# Editing a helical minibinder against TsaE

A binder at this site faces a mixed surface: nonpolar side chains on strands and a helix lie among glutamates, lysines and histidines. The chemical problem is to cover the greasy parts without leaving charged or polar groups buried and unpaired. The target was the tRNA threonylcarbamoyladenosine biosynthesis protein TsaE from Bacteroidota, and the binder had 89 residues.

Target sequence: MDVIFSLVEINEVAKLLLEKMNNTGVLCLYGEMGAGKTTLVKAIAATLGVKDTVSSPTFSIINEYTLADGTPMYHLDLYRIKDEEEAIAAGVEHCLYSGALCMVEWPQHALSLIPENAVKCTLTLLPHNHRKLEINL

Starting binder: SSSMAGLSPEERKERLAVMDERYKILEKLIDELKEEPGVSPEVYFEYKYRIVKAFYDAEDEGAPLEELLEAVGEIMGEYMEAAREAAAQ

Backbone model:
């Protein structure tokens, strides 16, 4: 399923994506830097009622947030991960298999850890500030 | 791949000017999609995708505006019919 949208529509796109995921599981976000991956994560978090400031975990690797119902949500950024051993040491595998909602930027840096049932999305910047979200369920 | 790849600066500027004119038409069409009541977000994004893709495909193929507007007119007709059917239920 492919969606073309402008950033003013990102909350509607986040709601649609969450519906396709049934508000659960692992979401893998592919795309170039600046494509809007972290912006989409912020929209997903807002839809789920996260009150905390959501920011990219590029340096921390993992950020944990609390959803409105008290359950955790993890935001992972694997950009700086060199190998599987480093990812495991950082706690990536624990998050991915915790049963919590996980949003993973740069999943290609630890593909062996990603669950087979993960939803895969690619975010592409288009002319005139449009974006394409390709959703592979 | 971008239709902009391999173009000279002058050719790229001309292509951008044509895209800007077509973008204004596209923007008006998207506004028309948003004005239709009773359409689900999933249907809205499905038809928006088809319309925007038609504009980008026409740019890549060098298709004339008349051909593009005919194709988009068919897509808009389908959308309006879907909106009327949803409103009748």
């Amino acid at each position: 399923m492919d969606v073309i949208f402008s950033l003013v529509e990102i909350n509607e796109v986040a709601k649609l994506l969450l519906e396709k995921m049934n508000n659960t599981g692992v979401l893998c976000l592919y795309g170039e830097m600046g494509a809007g991956k972290t912006t989409l994560v912020k929209a997903i978090a807002a839809t789920l009622g996260v009150k905390d400031t959501v920011s990219s975990p590029t340096f921390s690797i993992i950020n944990e947030y609390t959803l409105a119902d008290g359950t955790p949500m993890y935001h992972l950024d694997l950009y700086r991960i060199k190998d599987e051993e480093e990812a495991i040491a950082a706690g990536v595998e624990h998050c991915l298999y915790s049963g919590a909602l996980c949003m993973v930027e740069w999943p290609q840096h630890a593909l062996s850890l990603i669950p087979e049932n993960a939803v895969k999305c690619t975010l592409t910047l288009l002319p005139h500030n449009h974006r394409k979200l390709e959703i592979n369920l | 791949s971008s239709s902009m790849a391999g173009l000279s600066p002058e050719e790229r500027k001309e292509r951008l000017a044509v895209m800007d004119e077509r973008y204004k038409i596209l923007e008006k069409l998207i506004d028309e999609l948003k004005e239709e009541p009773g359409v689900s977000p999933e249907v809205y994004f499905e038809y928006k995708y088809r319309i925007v893709k038609a504009f980008y495909d026409a740019e890549d193929e060098g298709a004339p505006l008349e051909e593009l507007l005919e194709a988009v007119g068919e897509i808009m007709g389908e959308y309006m019919e879907a909106a009327r059917e949803a409103a009748a239920q």

All structures were modelled, and all effects on binding were predicted from them rather than measured.

## Trial 1: Y44H

Binder Y44, on helix 2, lay against target E9 and hydrogen-bonded to it. The Y44H variant was expected to bind more weakly than the starting design. It could not be placed reliably, but the shorter histidine may have fallen short of the carboxylate.

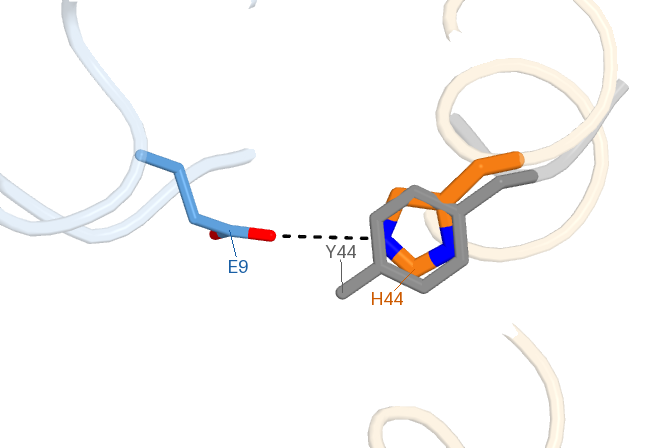
Y44H beside target E9, with the old side chain gray, the new one orange and target residues blue. In every panel, a dashed line is a polar contact in that particular model; the text counts only contacts that most of the models share.

## Trial 2: F45E

Binder F45, on helix 2, nestled against target V3, E9, E12 and V13. F45E was predicted to render the binder far less potent than the starting design. No dependable binding geometry emerged. A carboxylate probably suited neither the valines nor the like-charged glutamates.

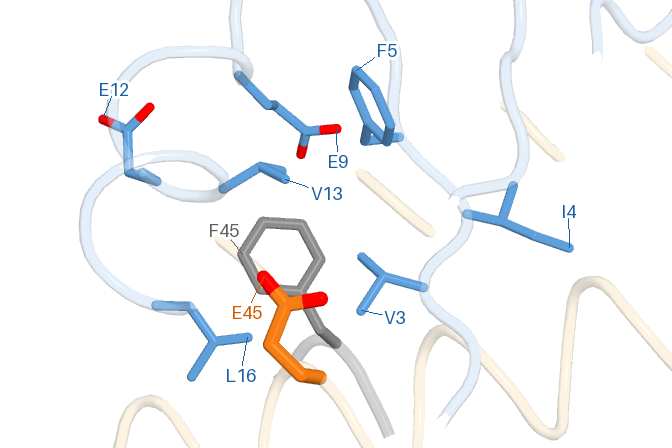
F45E laid onto the earlier design's pose, near target V3, E9, E12 and V13.

## Trial 3: Y23F

Binder Y23, on helix 1, rested on target H128. Computationally, the binder carrying Y23F bound more favorably than the starting design, and the edit was kept. F23 touched both target H128 and H130. Binder D20 and K48 gained hydrogen bonds to those histidines, respectively, and binder E42 reached target M1, while binder Y56 left target L126. Removing the hydroxyl may have let the ring settle closer without burying a polar group.

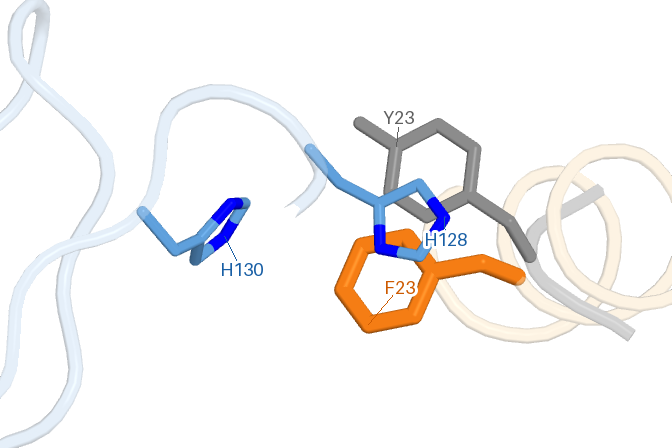
Y23F with target H128 and H130.

## Trial 4: Y49I

Binder Y49, on helix 2, covered target strand residues D2 and I4. With Y49I, predicted binding weakened sharply relative to the best design so far. Isoleucine touched the same residues, so the contacts did not explain the drop. A broad ring may cover this strand better than a branched chain.

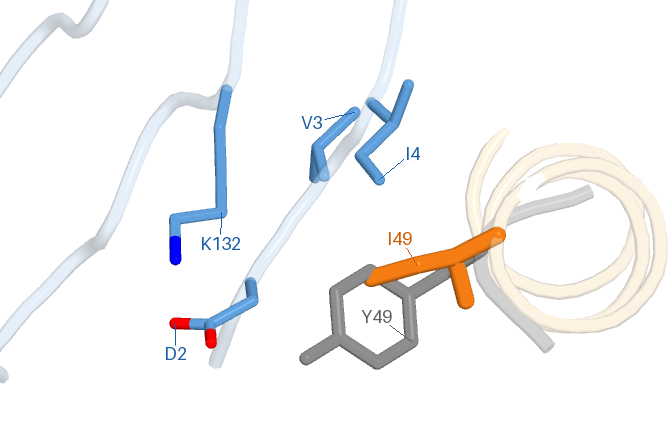
Y49I with target D2, V3, I4 and K132.

## Trial 5: E42D

Binder E42, on helix 2, touched target M1 and L16 and formed a salt bridge with target K20. The E42D variant was expected to bind more weakly than the best design so far. Aspartate lost those contacts and sat near target E19, suggesting that the shorter chain traded attraction for repulsion.

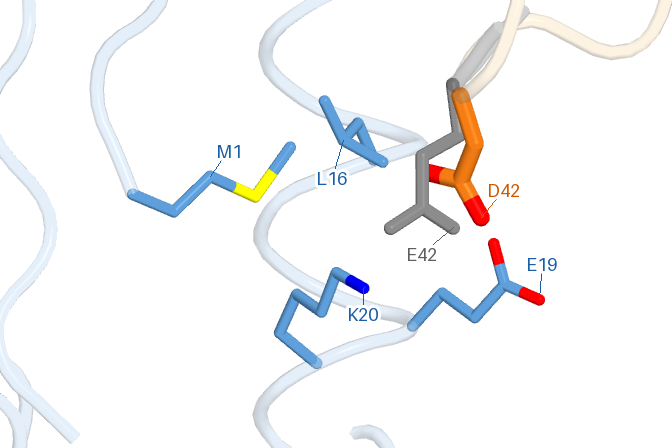
E42D with target M1, L16, E19 and K20.

## Trial 6: F45E

F45E was repeated with Y23F in place, where binder F45 still met target V3, E9, E12 and V13. The edit was predicted to leave the binder far less potent than the best design so far. Its placement was uncertain, plausibly because burying a charge against valines is costly.

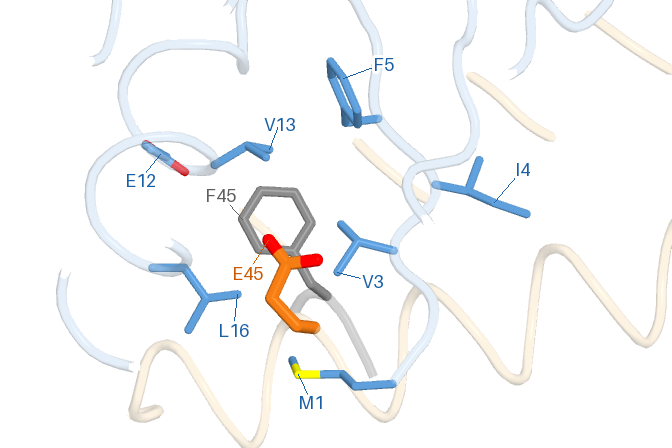
F45E laid onto the earlier design's pose, near target V3, E12, V13 and L16.

## Trial 7: F23P

Binder F23 leaned on target H128 and H130. Computationally, the F23P binder bound much less favorably than the best design so far. Proline retained only target H128. Binder D20 and K48 lost their histidine hydrogen bonds and binder E42 left target M1, although contacts with target I4 and L126 returned. Besides removing the ring, proline probably distorted helix 1.

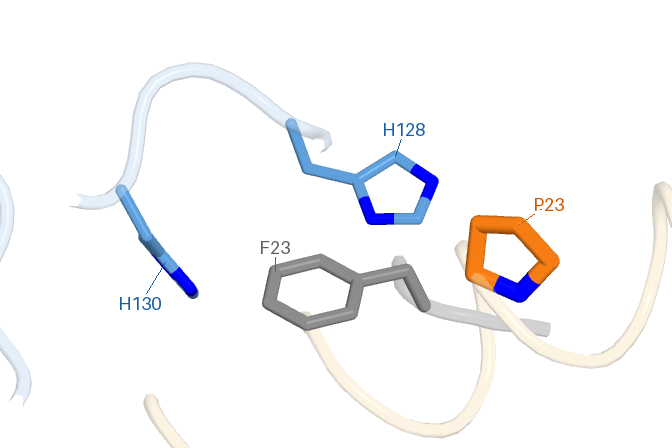
F23P with target H128 and H130.

## Trial 8: K48Y

Binder K48, on helix 2, made a salt bridge to target E9 and a hydrogen bond to target H130. With K48Y, predicted binding fell far below that of the best design so far. The variant had no trustworthy pose. A bulky, neutral ring likely could not replace the flexible cation serving both partners.

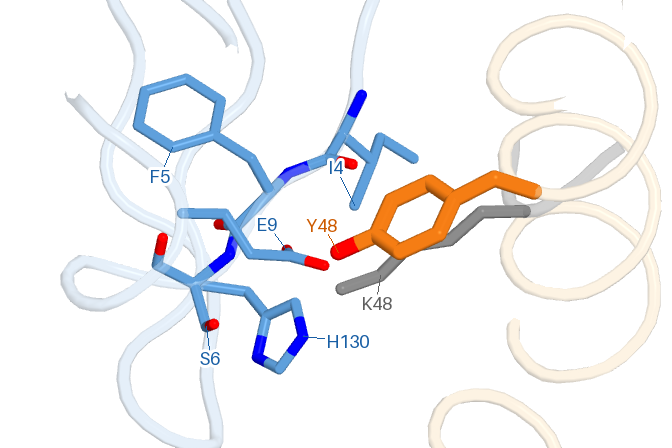
K48Y laid onto the earlier design's pose, near target I4, E9 and H130.

## Trial 9: E42Q

Binder E42 paired with target K20 and touched target M1 and L16. The E42Q variant was expected to bind on par with the best design so far, and was not adopted. Glutamine stayed against L16 and hydrogen-bonded to K20. Alongside E42D, this suggested that reach mattered more than charge.

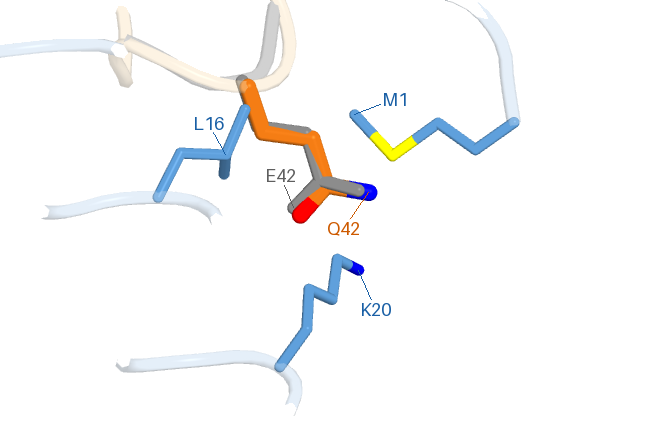
E42Q with target M1, L16 and K20.

## Trial 10: K34R

Binder K34, on helix 1, formed a salt bridge with target E9. K34R was predicted to make the binder less potent than the best design so far. Arginine bridged target E9 and E12, and contacts formed elsewhere with target D2, I4 and L126. However, binder D20, F23 and E42 lost their links to target H128, H130 and M1, respectively. The larger cation may have shifted the binder unfavorably.

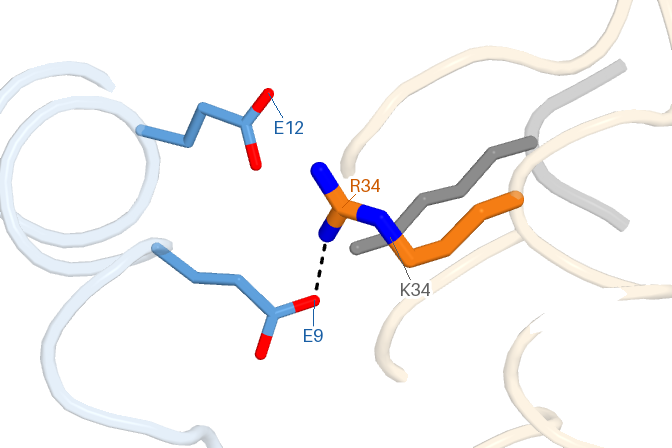
K34R with target E9 and E12.

## Trial 11: P41L

Binder P41, on helix 2, made no lasting contact with the target. Computationally, the P41L binder bound more favorably than the best design so far, and the edit was carried forward. Leucine lay against target E12 and binder K48 added packing against target E9, while binder E42 left target L16. Leucine may have helped by covering the glutamate's hydrocarbon stem or by relaxing the backbone.

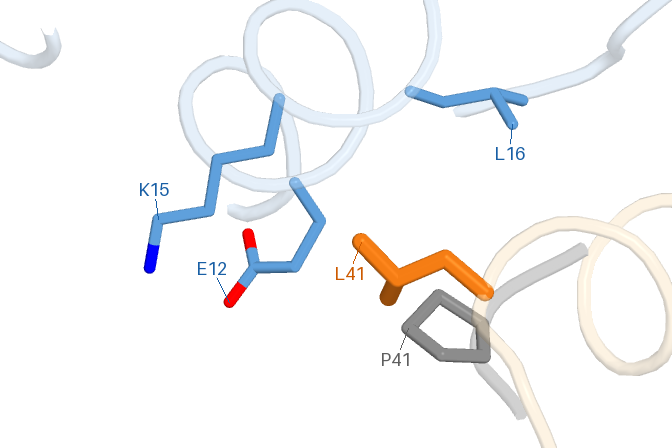
P41L with target E12, K15 and L16.

## Trial 12: F45E

With P41L also present, F45E again replaced the ring touching target V3, E9, E12 and V13. Predicted binding weakened greatly against the best design so far, and no reliable arrangement was found. The nearby leucine apparently could not compensate for a charge in this patch.

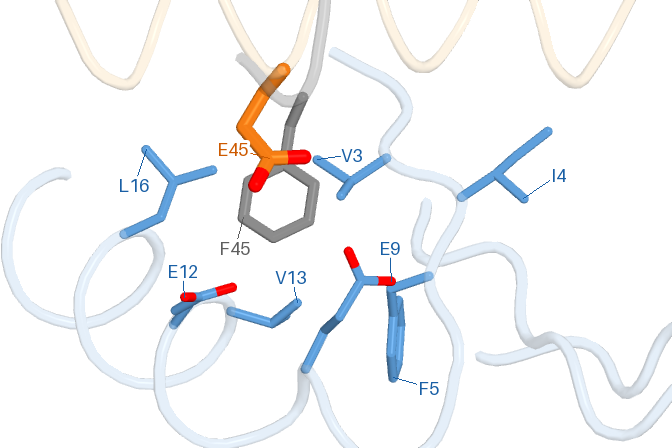
F45E with target V3, E9, E12, V13 and L16.

## Trial 13: F23L

Binder F23 spanned target H128 and H130. The F23L variant was expected to show weaker binding than the best design so far. Leucine touched both histidines, but binder K48 lost its hydrogen bond to target H130, and binder F45 left target E9. A flat ring may position the neighboring contacts better than hydrophobic bulk alone.

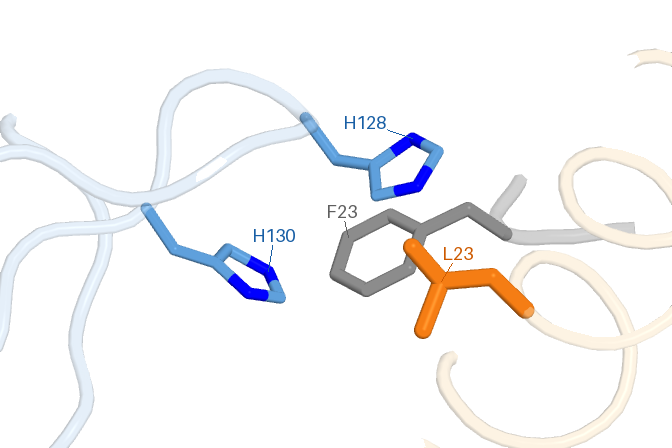
F23L with target H128 and H130.

## Trial 14: K34A

Binder K34 lay along target E9 and paired with its charge. K34A was predicted to lower potency relative to the best design so far. Alanine made no persistent contact, binder D20 lost its bond to target H128, and binder E42 and K48 lost packing against target M1 and E9, respectively. The lysine's salt bridge probably helped align the wider interface.

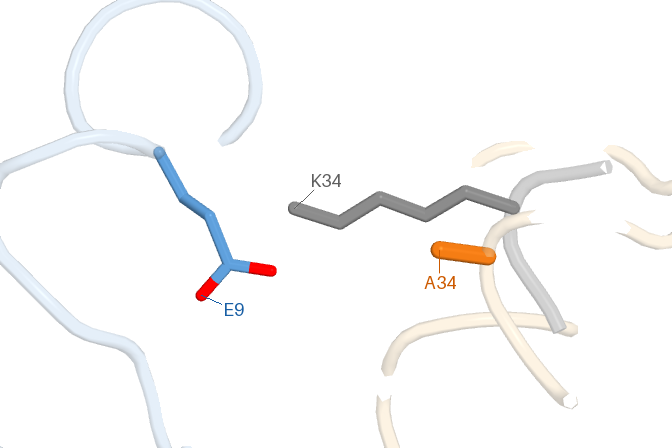
K34A with target E9.

## Trial 15: V52M

Binder V52, on helix 2, touched target I4. Computationally, the V52M binder bound more favorably than the best design so far, and the edit was kept. Methionine reached both target I4 and H130. Binder Y49 gained target V3 and binder Y56 gained target I4, while binder E42 left target M1. The longer, flexible chain likely filled space between the isoleucine and histidine.

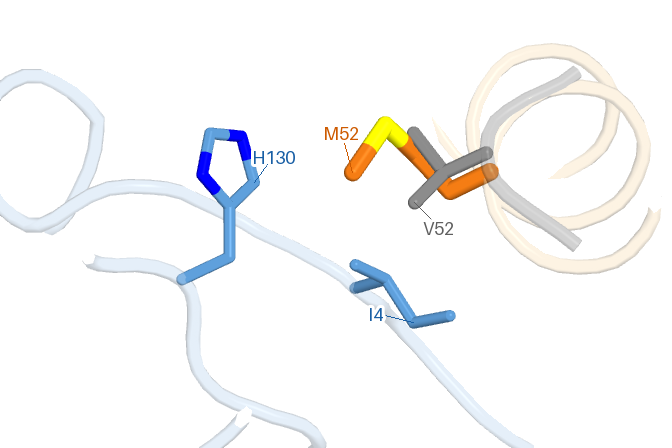
V52M with target I4 and H130.

## Trial 16: E59P

Binder E59, on helix 2, hydrogen-bonded to target H128. With E59P, predicted binding weakened relative to the best design so far. Proline had no stable partner on the target. The lost bond, a disturbed helix, or both could have been responsible.

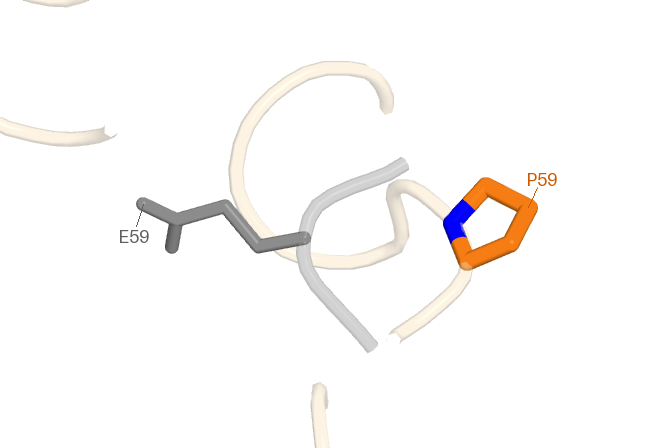
E59P with the old binder laid onto the new pose and no target residue near enough to draw.

## Trial 17: D20N

Binder D20, on helix 1, also hydrogen-bonded to target H128. The D20N variant was expected to bind about as well as the best design so far, and was not adopted. Asparagine only grazed the histidine, suggesting that this hydrogen bond contributed little.

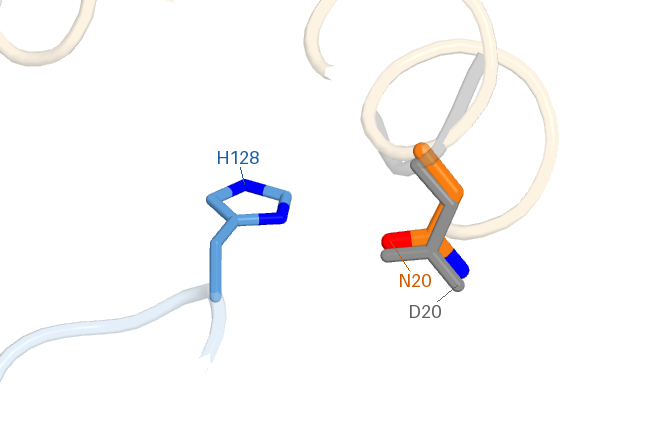
D20N with target H128.

## Trial 18: F23Q

Binder F23 sat against target H128 and H130. F23Q was predicted to render the binder less potent than the best design so far. Glutamine merely brushed H128, and binder Y49 and F55 lost contact with target V3 and H128, respectively. A flexible amide probably offered the histidines a poorer surface than the ring.

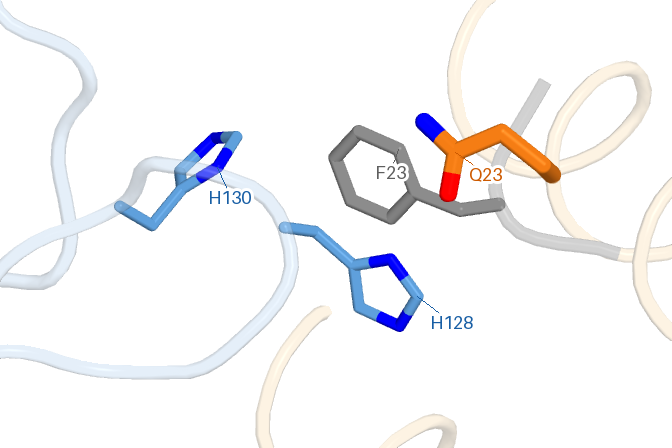
F23Q with target H128 and H130.

## Trial 19: F45L

Binder F45 now contacted target V3, E9, E12, V13 and L16. Computationally, the F45L binder bound less favorably than the best design so far. Leucine reached only target V3 and L16, so it appeared suitably nonpolar but too small for the patch.

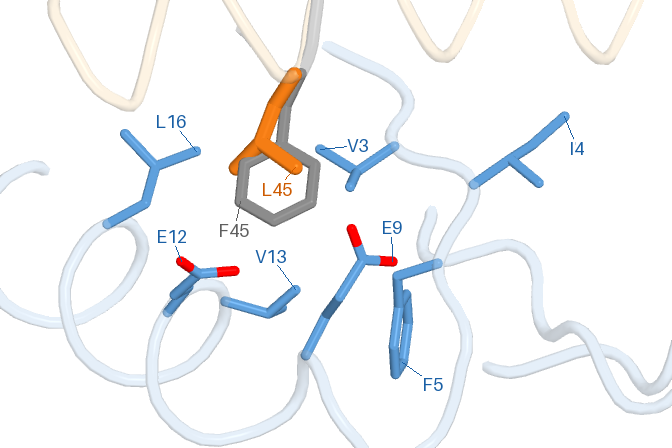
F45L with target V3, E9, E12, V13 and L16.

## The resulting design: Y23F, P41L and V52M

The overall best design carried Y23F, P41L and V52M. It was predicted to bind far better than the start, with a confidently modelled interface.

Final binder: SSSMAGLSPEERKERLAVMDERFKILEKLIDELKEEPGVSLEVYFEYKYRIMKAFYDAEDEGAPLEELLEAVGEIMGEYMEAAREAAAQ

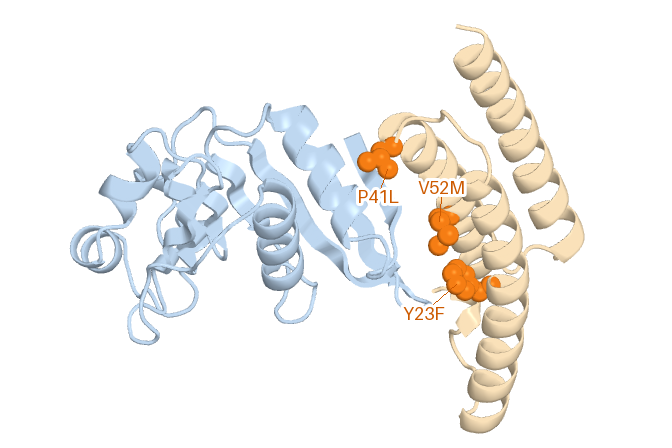
The final complex, with the target pale blue, the binder pale orange and the Y23F, P41L and V52M side chains as orange spheres.

## What this target wants from a binder

The predictions favored large nonpolar or aromatic side chains along binder helix 2: phenylalanine at 45 against target V3, V13 and L16, tyrosine at 49 over target D2 to I4, methionine at 52 across target I4 and H130, and leucine at 41 beside target E12 and K15. On helix 1, phenylalanine at 23 suited target H128 and H130 better than any alternative tried.

Around target E9, they favored binder lysines at 34 and 48 and a hydrogen-bonding tyrosine at 44. Binder position 42 accepted glutamate or glutamine, both long enough to reach target K20, and position 20 accepted aspartate or asparagine.

The largest predicted penalties came from an acid at binder position 45, tyrosine at 48, isoleucine at 49 and proline at 23. The predictions also disfavored proline at 59, shorter side chains at 34, 42, 44 and 45, and arginine at 34 despite its added salt bridge.